Designing a minibinder against the virulence associated protein of Rhodococcus hoagii

Target sequence: MSEPGSGNVSASKVGEESNFAVRGVVVSALFYQHLEITVSGGETFDGDGGGLSVPGGGALWGTLFTRDLQRLYDETVSFEFNAAGLFVNVNFFDKDGILLGHVESGAVSTAVGIGGGTGRWHIV

Starting binder, 66 residues: PQRIISEGEKLFKRKKKRGASNVQMYNHFLQVAYVAILVARYMGYSDEEIEYIYNELFKIYERVKN

Structure prediction before any mutation:
């Protein structure tokens, strides 16, 4: 049992989530959003959603937090998207609505919106 | 204004289905209403139409949260 390159902390869990660098693109148009998010050295999420957004988009660079990257890849079926211009949050859910992981971007984006939809992770 | 209102309803229903508390639902309403107003201004709606959109979203939010 190991963490990234080090020992286990299964008994006491501060920061149980692992973190991974991501980058991607968000495109928003009034009632539709499209997301592509790639984990460095990992898989890519493609999502299409609905909601409310001022048309816009841009590149995002941020961090994925998840307790189980492989489950996130295998079991994500839906997402929600929250953007406030300079910050973007994306949450990933399984079929039962359980949060599998989340992206927090402190990176450049002009998107303002709130929405959600469906998507899957893929090996590219 | 009906498309904005219908999208808001979908957002409220989805958030409720995911088990949001009453506080989380109210905060979600505030976020949805804020973005809805920005979208309505982008689309060129009048102040009266924006007020109508806000009031309809609040009514829907109240129905969904209960």
């Amino acid at each position: 049992m190991s963490e990234p390159g080090s020992g286990n902390v299964s008994a006491s869990k501060v920061g149980e989530e692992s973190n991974f660098a991501v980058r991607g693109v968000v495109v928003s148009a009034l009632f539709y959003q499209h997301l592509e998010i790639t984990v460095s050295g990992g898989e890519t999420f493609d999502g299409d959603g609905g909601g409310l957004s001022v048309p816009g988009g841009g590149a995002l660079w941020g961090t994925l937090f998840t307790r189980d990257l492989q489950r996130l890849y295998d079991e994500t079926v839906s997402f929600e998207f929250n953007a406030a211009g300079l910050f973007v949050n994306v949450n990933f859910f399984d079929k039962d609505g359980i949060l599998l992981g989340h992206v927090e971007s402190g990176a450049v984006s002009t998107a303002v919106g709130i929405g959600g939809g469906t998507g899957r992770w893929h090996i590219v | 204004p009906q498309r904005i209102i219908s999208e808001g309803e979908k957002l409220f229903k989805r958030k409720k289905k995911r088990g949001a508390s009453n506080v989380q639902m109210y905060n979600h309403f505030l976020q949805v209403a804020y973005v809805a107003i920005l979208v309505a201004r982008y689309m060129g709606y009048s102040d009266e139409e924006i007020e109508y959109i806000y009031n309809e979203l609040f009514k829907i939010y109240e129905r969904v949260k209960n």

Two binder helices meet a site made of strands and loops. Target L30, F31, L52, P55 and I114 offer nonpolar surface, flanked by glycines such as G51 and G115 that leave the backbone accessible. At a more polar edge, target E80 pairs with binder K15 and R18. All structures and changes in binding described here are computed predictions, unconfirmed by measurement.

1. The first design carries I4A, in helix 1, where the isoleucine rests against target F31 and L52. The predicted effect is a looser hold on the target. Alanine only grazes those residues, and binder M43 also loses contact with F31, while binder R18 loses its salt bridge to target E80. A methyl group is probably too small to cover this nonpolar patch. The starting design stays.

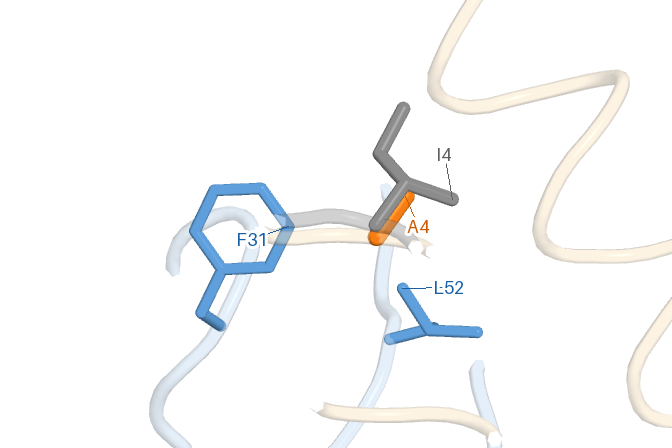
I4A beside target F31 and L52, with the old side chain in gray, the new one in orange and target residues in blue. Dashes in these pictures mark polar contacts in a single prediction; the description keeps to bonds found in a majority of the models.

2. H28Y and Q31N change two helix 2 residues that each just brush target I114. The predicted affinity exceeds that of the starting design. Y28 now lies against I114, while N31 remains marginal and the binder's R18 salt bridge is lost. The larger ring may cover the isoleucine better, but the two mutations cannot be credited separately. Both are carried forward.

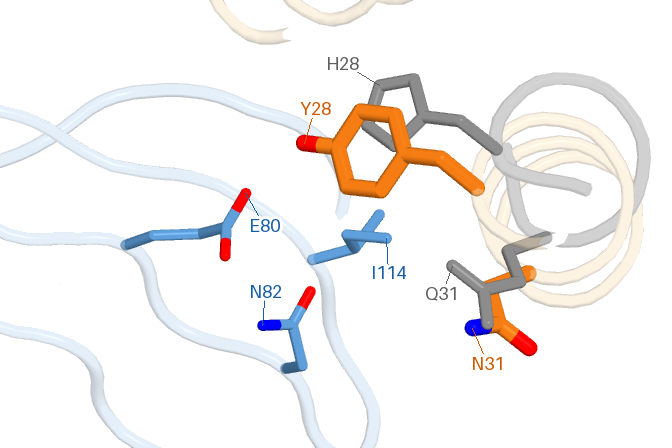
H28Y and Q31N near target E80, N82 and I114.

3. R3E alters a helix 1 residue that leans on target F31, and N31Q restores glutamine where asparagine skims target I114. Carrying both, the binder is predicted to interact more weakly than the best design so far. E3 still meets F31, Q31 lightly touches target N82 and I114, and binder L11 loses contact with I114. Either the charge reversal or the longer amide could be responsible, and neither is kept.

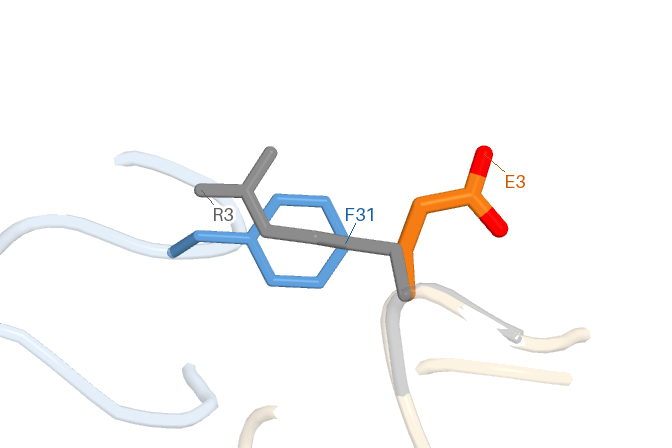
R3E beside target F31.

4. E7S shortens a helix 1 side chain that contacts target F31, G51 and L52. From what the model says, it likely has little effect on binding. Serine keeps only the L52 contact, suggesting that the glutamate's extra reach contributes little overall. E7 stays.

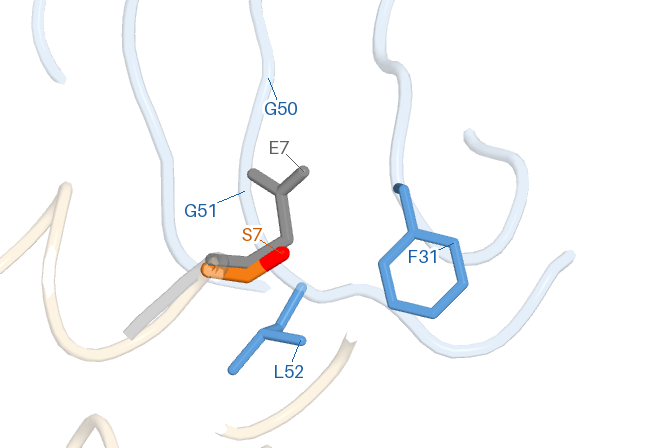
E7S near target F31, G50, G51 and L52.

5. L30K replaces a helix 2 leucine of the binder that has no lasting contact with the target. The prediction, in short, is likely better binding. Lysine makes no lasting contact either, and binder R14 loses a hydrogen bond to the backbone of target G116, so the contacts do not explain the gain. L30K joins the best design so far.

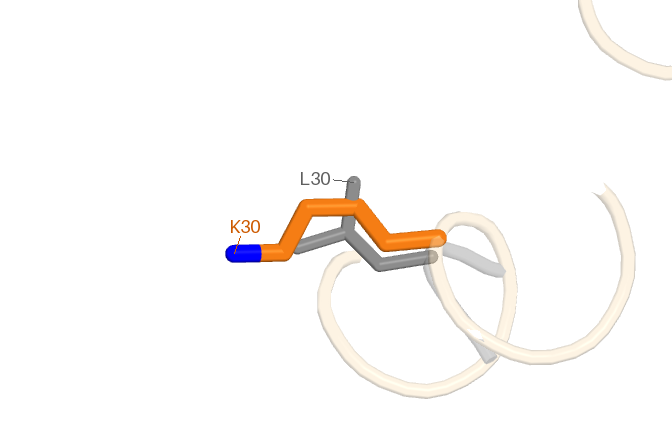
L30K, with no target residue close enough to be drawn.

6. Y28F removes the hydroxyl from the binder tyrosine that lies against target I114. According to the prediction, this makes the binder far worse at holding the target. Phenylalanine still covers I114, and binder L11 and R14 even gain contacts. The hydroxyl therefore seems to matter, perhaps because it suits the polar surroundings of target E80 and N82, although no hydrogen bond from it is evident. Y28 stays.

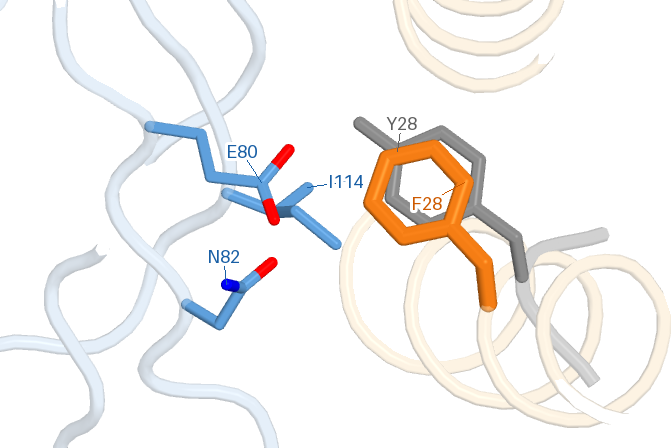
Y28F near target E80, N82 and I114.

7. R3Y puts an aromatic ring where the binder's arginine leans on target F31. The modelled hold on the target is looser. Tyrosine keeps that contact and hydrogen-bonds to the backbone of target F31 and G51, but binder I4 and E7 both lose contact with F31. The new bonds may come at the expense of the neighbors' fit, and R3 is retained.

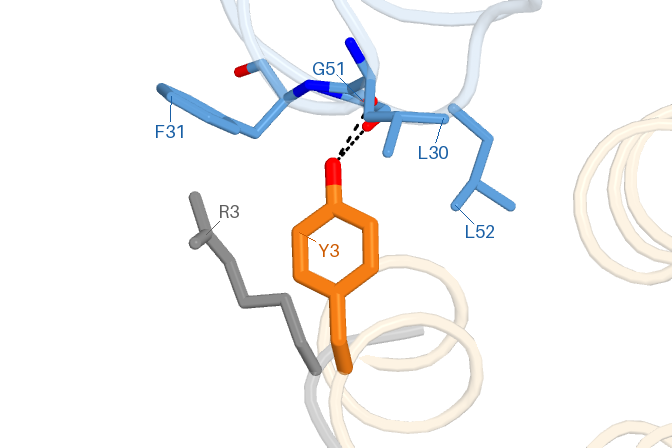
R3Y near target L30, F31, G51 and L52.

8. Y28N exchanges the ring resting on target I114 for a short amide. The predicted affinity trails that of the best design so far by a wide margin. Asparagine hardly reaches I114, and binder L11 loses contact with target G51, although binder R18 regains its salt bridge to target E80. Polarity without the ring's reach appears insufficient, and the mutation is dropped.

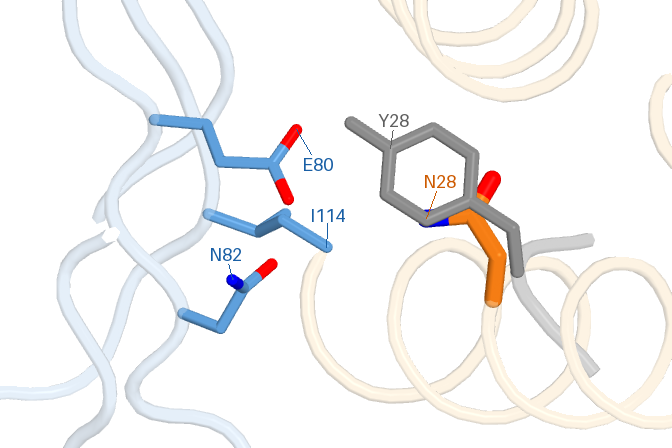
Y28N near target E80, N82 and I114.

9. Y28L substitutes an aliphatic side chain for the same tyrosine against target I114. Carrying it, the binder forms a much weaker predicted interaction. Leucine only grazes I114; again binder L11 leaves target G51 and the R18 salt bridge returns. Together with phenylalanine and asparagine, this suggests that the position needs both the ring and its polar tip. Y28 remains.

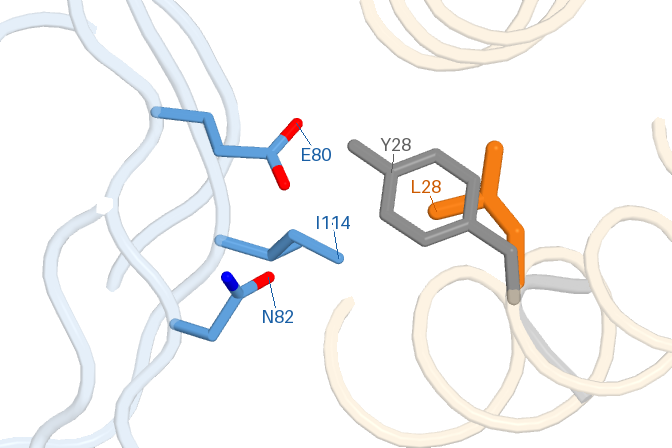
Y28L near target E80, N82 and I114.

10. K15L changes the helix 1 lysine that forms a salt bridge with target E80. The model says this likely diminishes binding. Leucine makes only glancing contact with E80, and binder R18 loses its hydrogen bond to target S78. The probable cost is leaving a carboxylate without its positive partner, so K15 is kept.

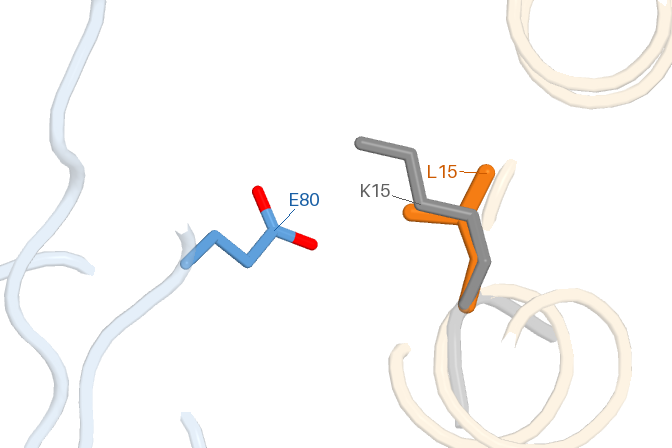
K15L beside target E80.

11. V32Q replaces a helix 2 valine that sits against target I114. The forecast is likely worse binding. Glutamine still contacts I114, and binder E7 and R14 gain contacts with target G51 and G116, respectively. A flexible polar side chain is presumably a poorer partner for isoleucine than compact, nonpolar valine. V32 stays.

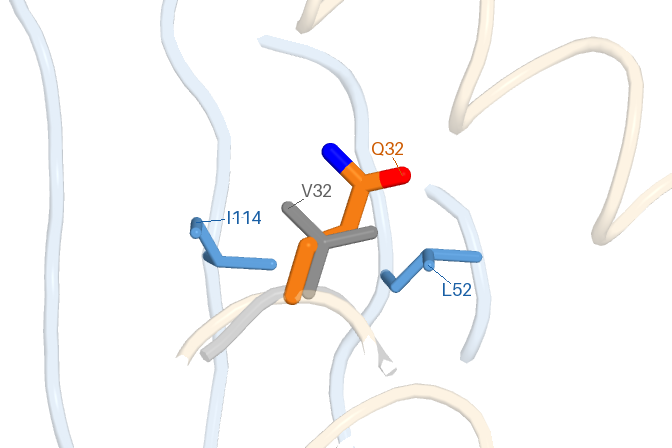
V32Q near target L52 and I114.

12. S6K changes a helix 1 serine with no persistent target contact, and Y28H returns the tyrosine on target I114 to histidine. According to the prediction, the pair makes the binder far worse at holding the target. The model cannot place this binder reliably, so there are no new contacts to interpret. The result fits the other losses at position 28, but S6K may contribute. Neither is kept.

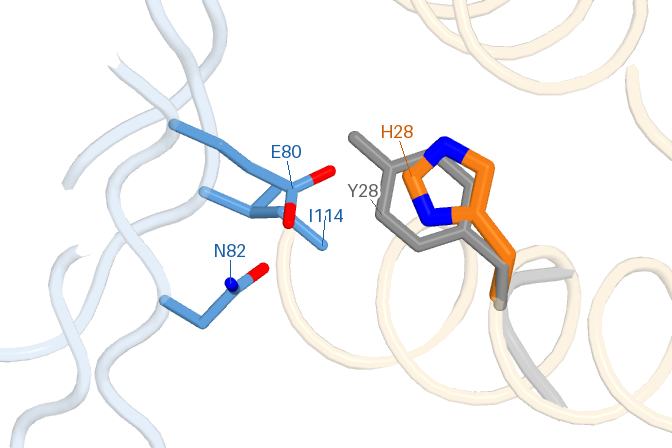
Y28H, laid onto the earlier design's pose, near target E80, N82 and I114.

13. A36L enlarges a helix 2 alanine that just brushes target L52. The predicted hold becomes much looser. Leucine touches L52 no more firmly, although binder R14 and Y42 gain contacts elsewhere. The contacts offer no clear cause; possibly the extra bulk disturbs how the binder's helices fit together. A36 stays.

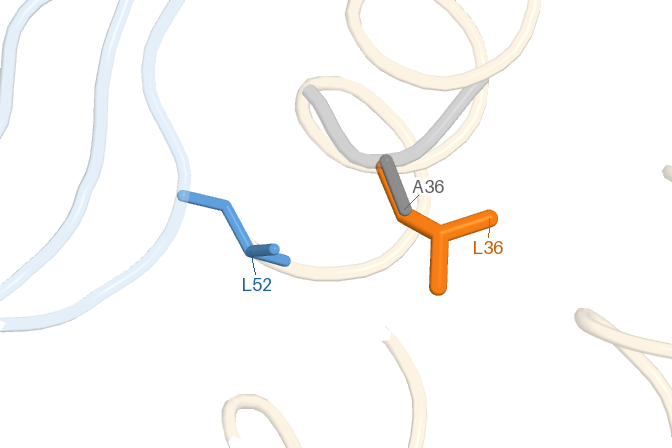
A36L beside target L52.

14. V35A and Y42D both fall in helix 2, where the valine contacts target L52, V112, G113 and I114, and the tyrosine contacts target L30 and P55. The computed affinity falls far below that of the best design so far. A35 keeps only L52, and D42 only L30. Despite new contacts from binder N31 and V39, the loss of nonpolar coverage probably dominates, though its division between the mutations is unknown. Both are discarded.

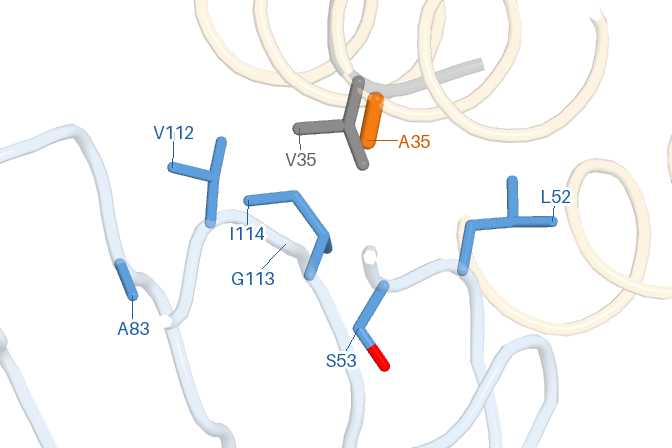
V35A near target L52, S53, A83, V112, G113 and I114.

15. V23L lengthens a helix 2 residue that makes no regular contact with the target. Carrying it, the binder is predicted to interact more strongly than the best design so far. Leucine also stays clear of the target, so the contacts give no explanation. Leucine favors helices more than valine does and might steady the fold. V23L is carried forward.

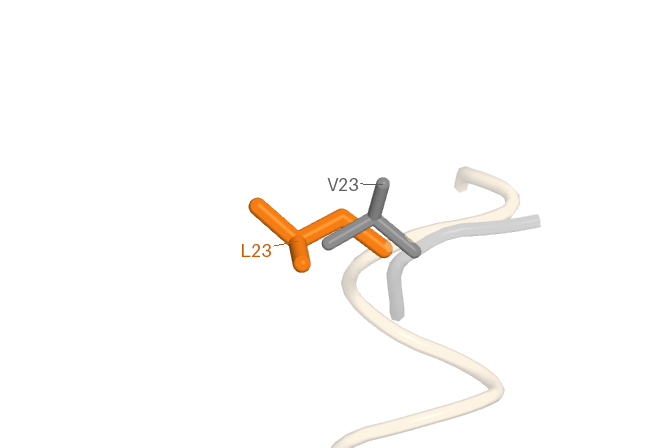
V23L, with no target residue near enough to be drawn.

16. L11Y changes a helix 1 leucine lying over target G51 and G115. From what the model says, it likely diminishes binding greatly. Tyrosine hydrogen-bonds to target N82 and contacts target I114 and G115, but binder Y28 loses I114, binder V35 loses target A84, and binder R18 trades its bond to target S78 for the E80 salt bridge. The new ring may crowd Y28 out of place. L11 stays.

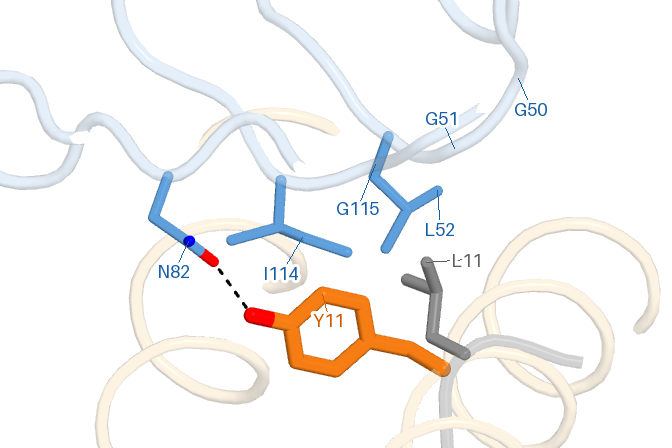
L11Y near target G50, G51, L52, N82, I114 and G115.

17. L38V shortens a helix 2 leucine that skims target V54 and V112. In short, the prediction is likely no change in binding. Valine settles against V112 and binder Y42 gains contact with V54, with no apparent net benefit. This peripheral position seems to accept either side chain, and L38 stays.

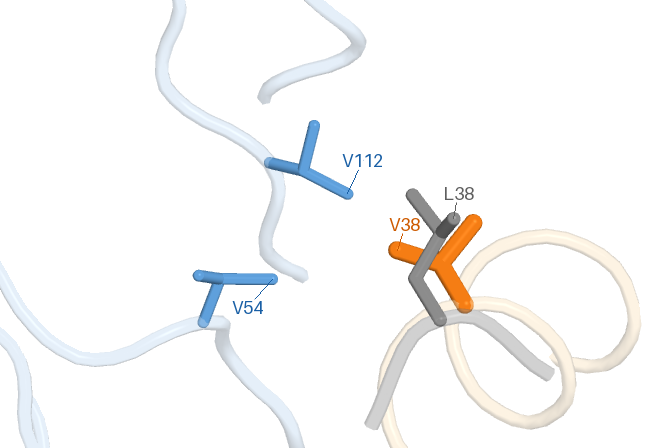
L38V near target V54 and V112.

The best design overall is design 15, which carries V23L, H28Y, L30K and Q31N. It is predicted to bind far better than the starting design, and its interface is modelled with confidence.

Final sequence: PQRIISEGEKLFKRKKKRGASNLQMYNYFKNVAYVAILVARYMGYSDEEIEYIYNELFKIYERVKN

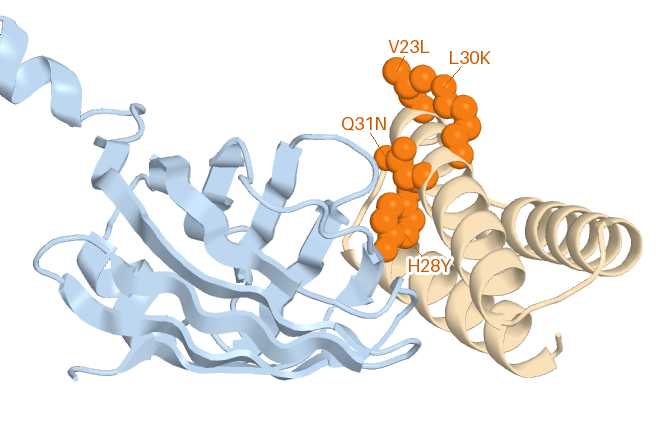
The whole final complex, with the target in pale blue, the binder in pale orange and side chains that differ from the start as orange spheres.

The predictions favor a binder that covers the target's nonpolar surface with well-fitted side chains. Target I114 is best met by tyrosine at binder position 28, hydroxyl included, and a compact hydrophobic residue at 32. Binder I4 supplies bulk against target F31 and L52, and L11 fits over target G51 and G115. Binder V35, V39, Y42 and M43 extend the coverage from target I114 across L52 to P55 and L30, although none was changed alone. At the polar edge, the predictions favor a positive charge at binder position 15 facing target E80, with R18 alongside bonding to target S78.

Binder positions 7 and 38 tolerate the smaller residues tried, while L23 and K30 help in the model without steady target contact. The predictions argue against shrinking position 4, replacing Y28, making position 32 polar, removing the charge at 15, or adding tyrosine at 3 or 11 or leucine at 36. They also caution against valuing a new hydrogen bond when it costs neighboring residues their contacts with the target.